The target was a RelE/StbE family addiction module toxin from Enterococcus.

Target sequence: MLNYRTTKRFDKDVKKLIKQGKPLEKLQTAMDLLINEEELGQEYKLHPLEPKNQIPKRWDMHIGGQSSDWVVIFYYEFEKNTIIFERTGSHSELFK

Starting nanobody binder, numbered sequentially along the chain: QVQLVESGGGLVQPGGSLRLSCAASGFTFMLSSMNWVRQPPGKGLEWVSDISLDGEDKTYVDSVEGRFTIIRDNDKKMVYLQMTSLKTEDTAVYYCAKDNTGKDVEGLDHEGQGTQVTVSS

Predicted starting complex, target first:
């Protein structure tokens, strides 16, 4: 079980999703899987975020199913046993 | 259904301490910023404090800064307000509230009955 943090940017992203009426339960479920270090189903399409030379390394996880563009971007601080949620929202909006 | 249940209020002398609790249910608690607001006798609601989703960023109204500490426990879905060096001006009904981005009571979603704090000699 990891400690977790959210960035100020992530917090703002969540407020935007609330205004859009997104089903936040899906976001919470995905975050809980990561925090508890549970096995992720392949539907989450977890992969390293480009560019892969970022420090720390960033990860991209898809939520909301096949037709959804909704992602969570996060990284680890392993020395503190911590996951940091950096961004969430539409992939197209987050990666111009 | 959203529920916010405040407790821990009481009668205390000036300079005293209290810890308020808020039990939350019926919403995605870890994804909501949480707040304390208060209503002094005969006055409108005043924003007191907020806390970020992960509990690391906290802000306070100037009059309580240095005396009050907001805390959240996402595992237990609890918010606390640790109050010290209490003044008669802190007398109010205290409510916890979910969601907002600012120090404005508009747009805050408070559902509970609140908990009375009375600071009196």
């Amino acid at each position: 079980m990891l400690n977790y943090r959210t960035t100020k940017r992530f917090d703002k992203d969540v407020k935007k999703l609330i205004k859009q009426g997104k089903p936040l339960e899906k976001l919470q479920t995905a975050m809980d899987l990561l925090i508890n270090e549970e096995e992720l189903g392949q539907e989450y399409k977890l992969h390293p975020l480009e560019p892969k030379n970022q420090i720390p390394k960033r990860w991209d996880m898809h939520i909301g199913g096949q037709s959804s563009d909704w992602v969570v971007i996060f990284y680890y601080e392993f020395e503190k046993n911590t996951i940091i949620f950096e961004r969430t929202g539409s992939h197209s909006e987050l990666f111009k | 259904q959203v529920q916010l249940v405040e407790s821990g209020g009481g009668l205390v002398q000036p300079g005293g301490s209290l810890r308020l609790s808020c039990a939350a249910s019926g919403f995605t608690f870890m994804l909501s910023s949480m707040n304390w607001v208060r209503q002094p006798p005969g006055k409108g609601l005043e924003w007191v404090s907020d806390i970020s989703l992960d509990g690391e960023d906290k802000t306070y109204v100037d009059s309580v800064e240095g005396r009050f500490t907001i805390i959240r426990d996402n595992d237990k879905k609890m918010v606390y307000l640790q109050m010290t060096s209490l003044k008669t001006e802190d007398t109010a009904v205290y409510y916890c509230a979910k969601d907002n981005t600012g120090k404005d009571v508009e747009g805050l979603d408070h559902e509970g009955q609140g908990t009375q704090v009375t600071v009196s000699s």

All structures and effects on binding were predicted from computer models of the interface, and none was measured.

Owing to threonine in place of the binder's Asp54, the complex was predicted to weaken. The aspartate had formed a salt bridge with target Arg5 and a hydrogen bond to the backbone of target Thr6, whereas the variant could not be placed reliably. Threonine is neutral, so the loss of the charge pair was a likely cause. The starting design remained the template, the best design so far and the basis for the next variant.

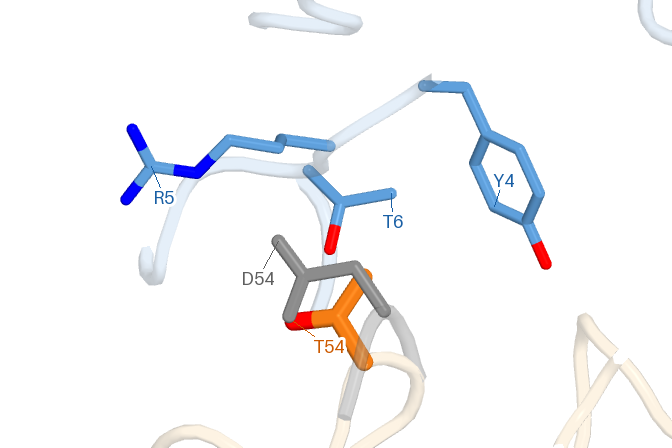
Threonine (orange) in place of binder Asp54 (gray), with target Tyr4, Arg5 and Thr6 in blue. Only one of the repeated predictions is pictured each time, with dashes for its possible hydrogen bonds; only those that persist from model to model count as bonds in the text.

With phenylalanine in place of the binder's Glu56, predicted affinity increased relative to the template. Both side chains lay against target Arg5, but the glutamate had made no salt bridge with it. An aromatic ring probably offered the arginine a better packing surface. This variant became the template.

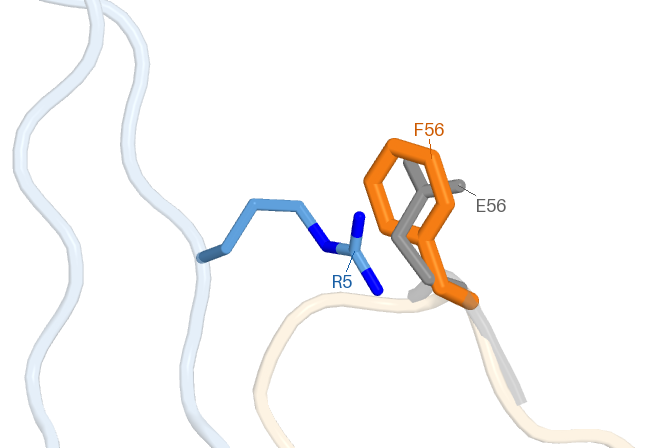
Phenylalanine in place of binder Glu56, with target Arg5.

Where the binder carried tyrosines in place of both Thr28 and Asp54, its modelled affinity fell steeply. Thr28 had rested on a target helix at Leu24, Glu25 and Gln28, while Asp54 had held target Arg5 and Thr6. No dependable arrangement of the complex emerged, and this variant alone could not divide the blame between the mutations. Neither was kept.

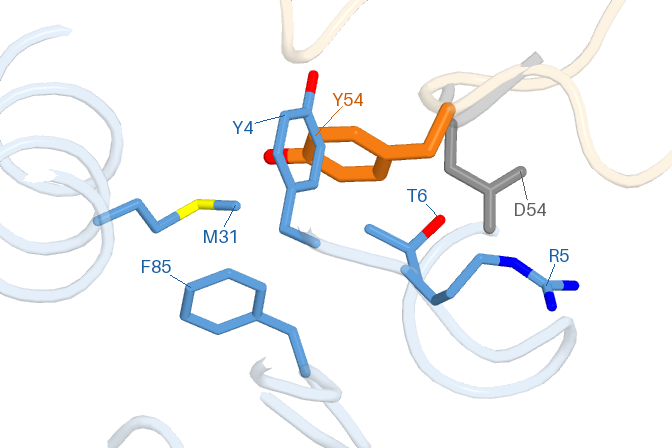
Tyrosine in place of binder Asp54, overlaid on the earlier design's pose, with target Tyr4, Arg5, Thr6, Met31 and Phe85.

Phenylalanine in place of Met30 in the binder produced looser predicted binding than the template. The ring reached the same target residues as the methionine, Tyr4, Gln28 and Met31, but the binder's neighbouring Leu31 lost contact with target Val14. A rigid ring may have fitted less easily than a flexible chain and shifted the loop. Met30 stayed.

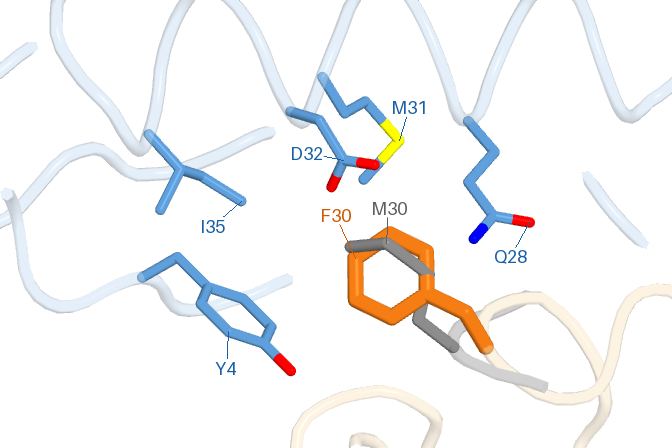
Phenylalanine in place of binder Met30, with target Tyr4, Gln28, Met31, Asp32 and Ile35.

With serine in place of the binder's Asn100, the complex was predicted to hold about as well as before. The asparagine had only grazed target Lys15, and the serine only grazed target Ile18. Exchanging small polar residues at the fringe of the interface apparently mattered little, and the template was unchanged.

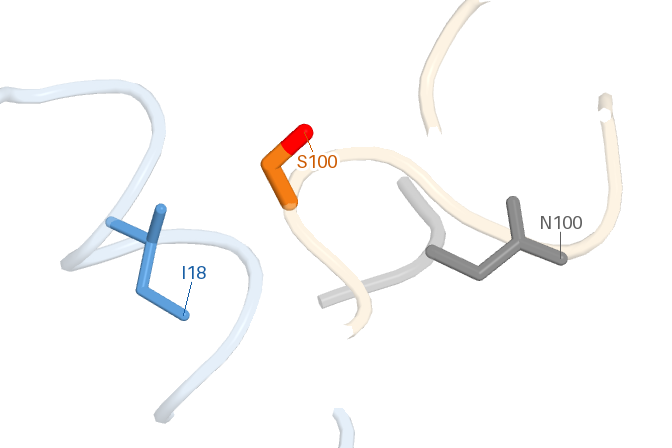
Serine in place of binder Asn100, with the old binder overlaid on the new pose and target Ile18 shown.

Computed affinity dropped far below the template's with tyrosine in place of the binder's Asp54. Where the aspartate had paired with target Arg5 and bonded to the Thr6 backbone, the variant had no trustworthy placement. A bulky, neutral ring seemed a poor substitute for a compact acid, and it was discarded. This mutation was enough to account for the earlier double-tyrosine loss, though that did not show tyrosine at position 28 to be harmless.

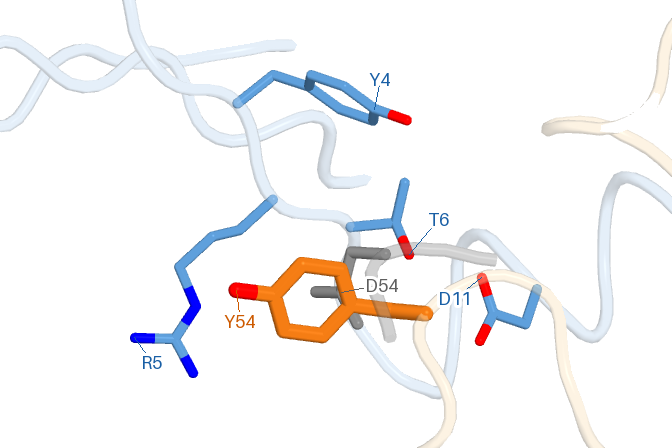
Tyrosine in place of binder Asp54, with target Tyr4, Arg5, Thr6 and Asp11.

Where serine stood in place of the binder's Leu31, predicted affinity fell sharply. The leucine had nestled among target Val14, Leu24, Leu27, Gln28 and Met31, a largely hydrophobic patch formed by helices. Small, polar serine presumably could not fill that space or shield it from water, and the model did not settle on a convincing complex. Leu31 was retained.

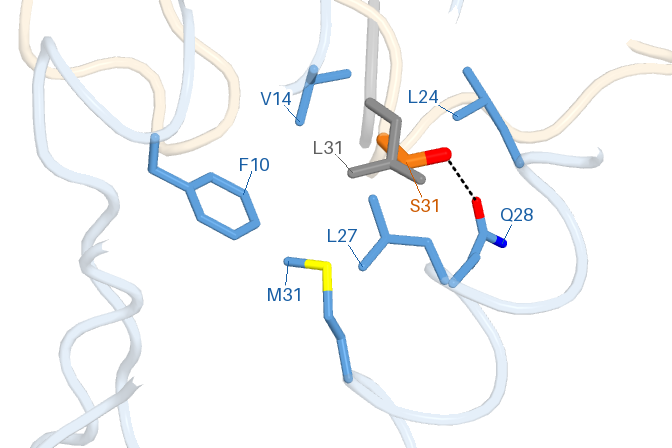
Serine in place of binder Leu31, with target Phe10, Val14, Leu24, Leu27, Gln28 and Met31.

Alanine in place of Ser33 and glutamate in place of Phe56, made together in the binder, produced looser modelled binding than the template. Ser33 had brushed target Lys15, while the alanine found no lasting partner. The glutamate still lay against target Arg5. Because it reversed the earlier gain at position 56, it was the likelier cause, although the alanine's share was unknown. Both mutations were dropped.

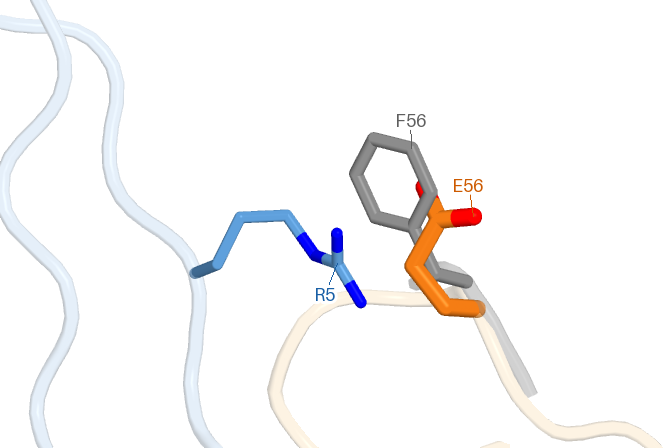
Glutamate in place of binder Phe56, with target Arg5.

Owing to isoleucine in place of the binder's Met30, the predicted complex weakened. Methionine had spanned target Tyr4, Gln28 and Met31, but isoleucine met only Gln28. It is also hydrophobic, yet shorter and branched close to the backbone. Together with the phenylalanine result, this suggested that the site depended on reach and flexibility as well as hydrophobicity. The template kept its methionine.

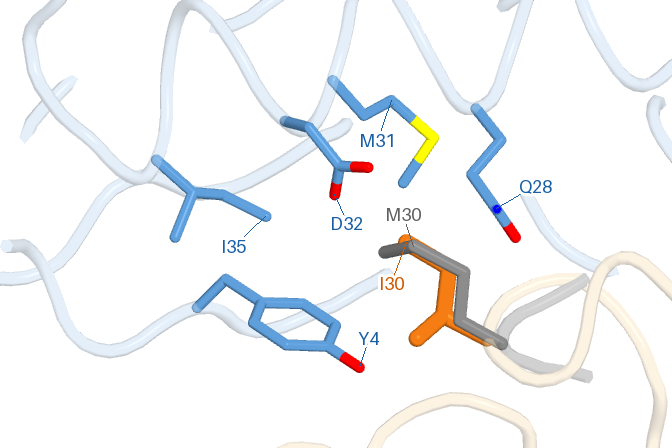
Isoleucine in place of binder Met30, with target Tyr4, Gln28, Met31, Asp32 and Ile35.

Expected affinity for the target decreased from the template's level with lysine in place of the binder's Phe56. The lysine still touched target Arg5, but it set a positive charge beside another and offered no flat face. Side chains of either charge had now fared worse than phenylalanine, which supported the idea that packing against the arginine was what counted here. Phe56 stayed.

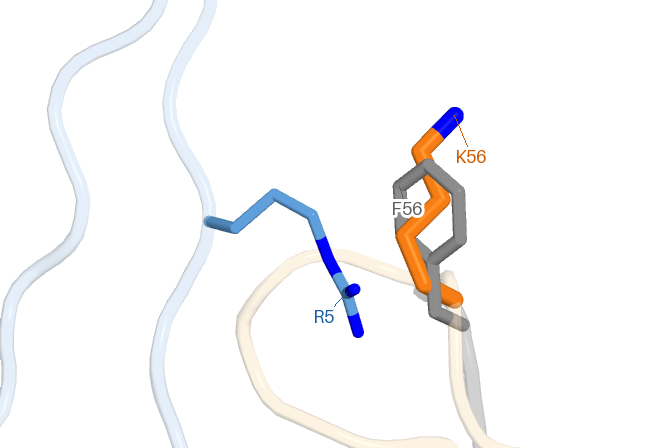
Lysine in place of binder Phe56, with target Arg5.

Where tyrosine was put in place of the binder's Ser32, predicted affinity climbed. The serine had made no persistent contact, whereas the tyrosine reached target Ile18 and Leu24. Binder Leu31 lost its contact with target Val14, but the hydrophobic surface newly covered by the ring apparently outweighed any cost. This variant, carrying Tyr32 and Phe56, became the template.

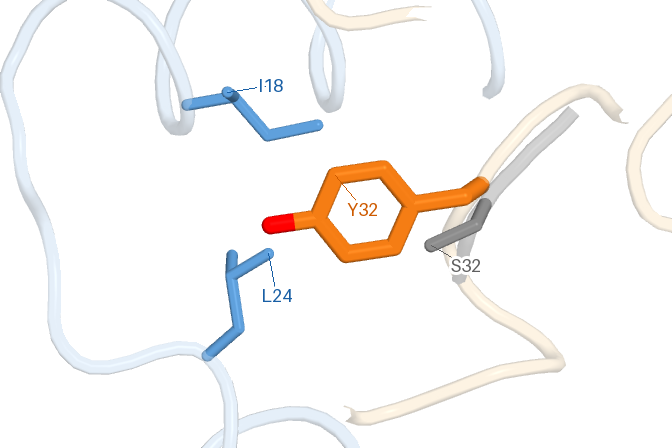
Tyrosine in place of binder Ser32, with target Ile18 and Leu24.

Tyrosines in place of Thr28 and Leu53 in the binder produced much looser computed binding than the template. Thr28 had lain against target Leu24, Glu25 and Gln28, and Leu53 against target Phe10, Asp11 and Val14. The variant's position on the target was uncertain. Large rings may have crowded either site, but neither mutation was tried alone, so the cause stayed unresolved. The pair was set aside.

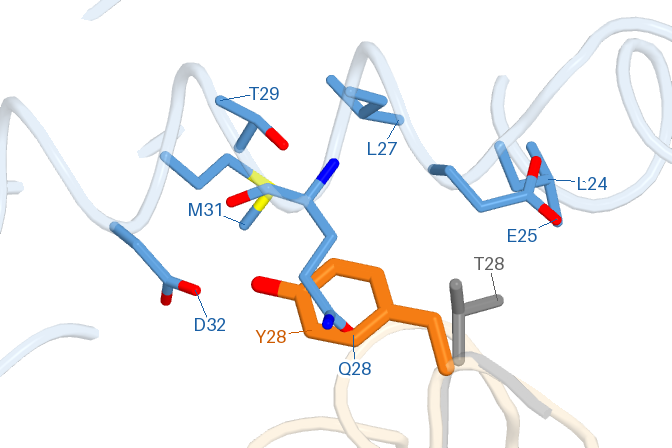
Tyrosine in place of binder Thr28, overlaid on the earlier design's pose, with target residues including Leu24, Glu25 and Gln28.

Owing to glutamate in place of the binder's Asp54, the complex was predicted to weaken greatly. The glutamate kept the salt bridge to target Arg5 and the hydrogen bond to the Thr6 backbone, and even added packing and hydrogen bonding with Thr6. The contacts therefore did not explain the loss. The longer side chain may have been awkward to accommodate, and in any case negative charge alone was not sufficient. Asp54 remained.

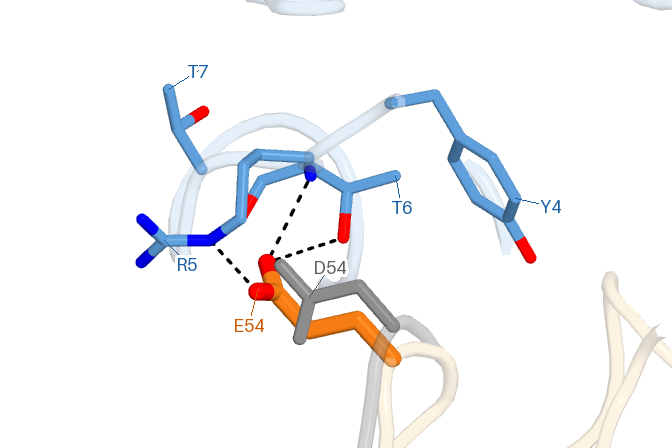
Glutamate in place of binder Asp54, with target Tyr4, Arg5, Thr6 and Thr7.

With tryptophan in place of the binder's Asp57, modelled affinity was maintained at about the template's level. The aspartate had scarcely reached target Lys8, while the tryptophan lay against it. Any benefit from that packing may have been offset by giving up an acid near a lysine. The mutation was not carried forward.

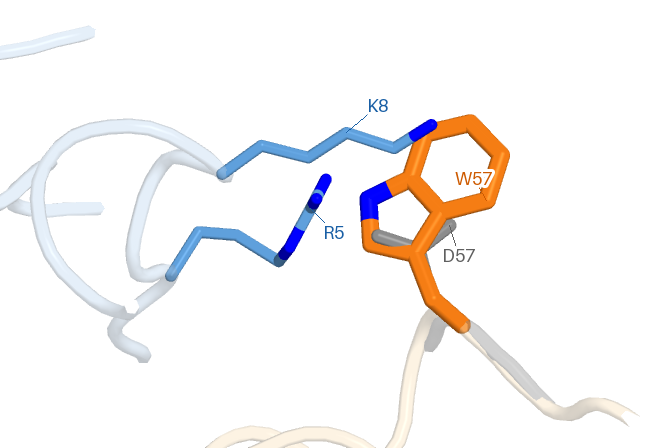
Tryptophan in place of binder Asp57, with target Arg5 and Lys8.

Where the binder had tyrosine in place of Leu31, its predicted affinity slipped far below the template's. The leucine had fitted against target Leu24, Leu27, Gln28 and Met31, but the variant could not be positioned with any certainty. The larger ring and its polar hydroxyl were probably hard to accommodate in this mostly hydrophobic patch. Since small, polar serine had also fared badly, the site appeared to need a nonpolar side chain of about leucine's size. The template kept Leu31.

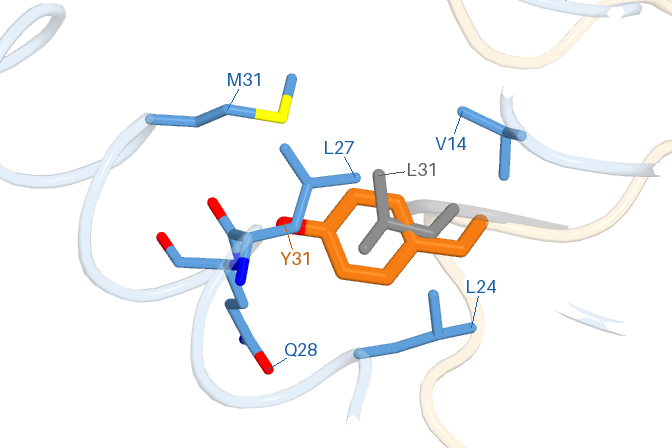
Tyrosine in place of binder Leu31, with target Val14, Leu24, Leu27, Gln28 and Met31.

Isoleucine in place of Ser33 and glycine in place of Thr101 in the binder produced tighter predicted binding than the template. Neither residue at position 33 touched the target consistently. Thr101 had leaned on target Lys19, whereas the glycine only skimmed Lys15 and Lys19. The gains appeared elsewhere: binder Leu53 acquired a backbone hydrogen bond to target Asp11, and binder Asp54 packed against target Thr6. The mutations may have let the loops settle differently, although neither could be credited separately. Both entered the template.

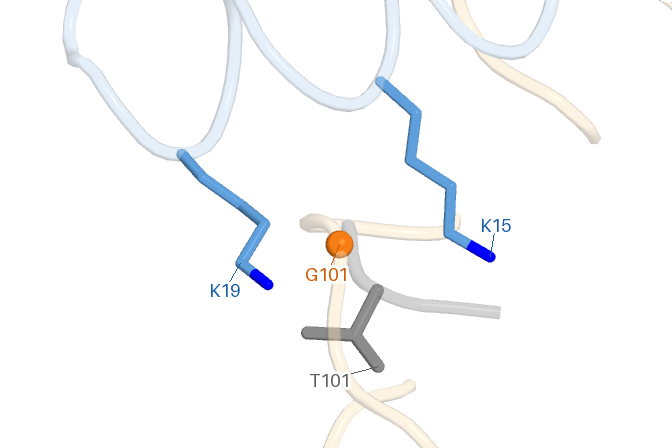
Glycine in place of binder Thr101, with target Lys15 and Lys19.

That variant was the best design overall, with a confidently modelled interface and far better predicted binding than the starting nanobody. It carried tyrosine in place of Ser32, isoleucine in place of Ser33, phenylalanine in place of Glu56 and glycine in place of Thr101.

Final binder sequence: QVQLVESGGGLVQPGGSLRLSCAASGFTFMLYIMNWVRQPPGKGLEWVSDISLDGFDKTYVDSVEGRFTIIRDNDKKMVYLQMTSLKTEDTAVYYCAKDNGGKDVEGLDHEGQGTQVTVSS

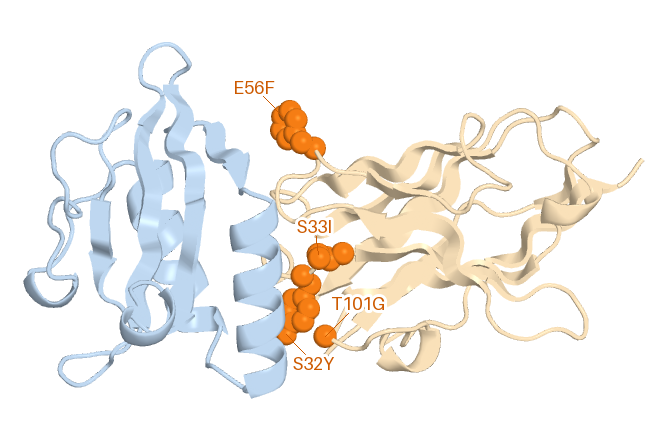
The whole final complex, with the target pale blue, the binder pale orange and the side chains that differ from the start as orange spheres.

The predictions favored a binder that covered the target's helices with well-fitted hydrophobic side chains. On the binder, that meant leucine at 31 against target Leu24, Leu27, Gln28 and Met31, a tyrosine ring at 32 over target Ile18 and Leu24, and a long, flexible methionine at 30 reaching target Tyr4 and Gln28. Binder Thr28 and Leu53 completed this surface. Along the target's strand, the predictions favored a short acid, aspartate, at binder position 54 to engage Arg5 and the Thr6 backbone, with an aromatic ring at 56 against the same arginine. Isoleucine at 33 and glycine at 101 were favored as a pair, probably indirectly. Binder Asn74 also hydrogen-bonded to target Tyr4, and binder Asp99 formed a salt bridge with target Lys15, though neither was varied.

The predictions argued against every replacement tried for binder Asp54, even glutamate, and against a small polar residue or a bulky ring at 31. They also disfavored phenylalanine or isoleucine at 30, either charge at 56, and tyrosines together at 28 and 53.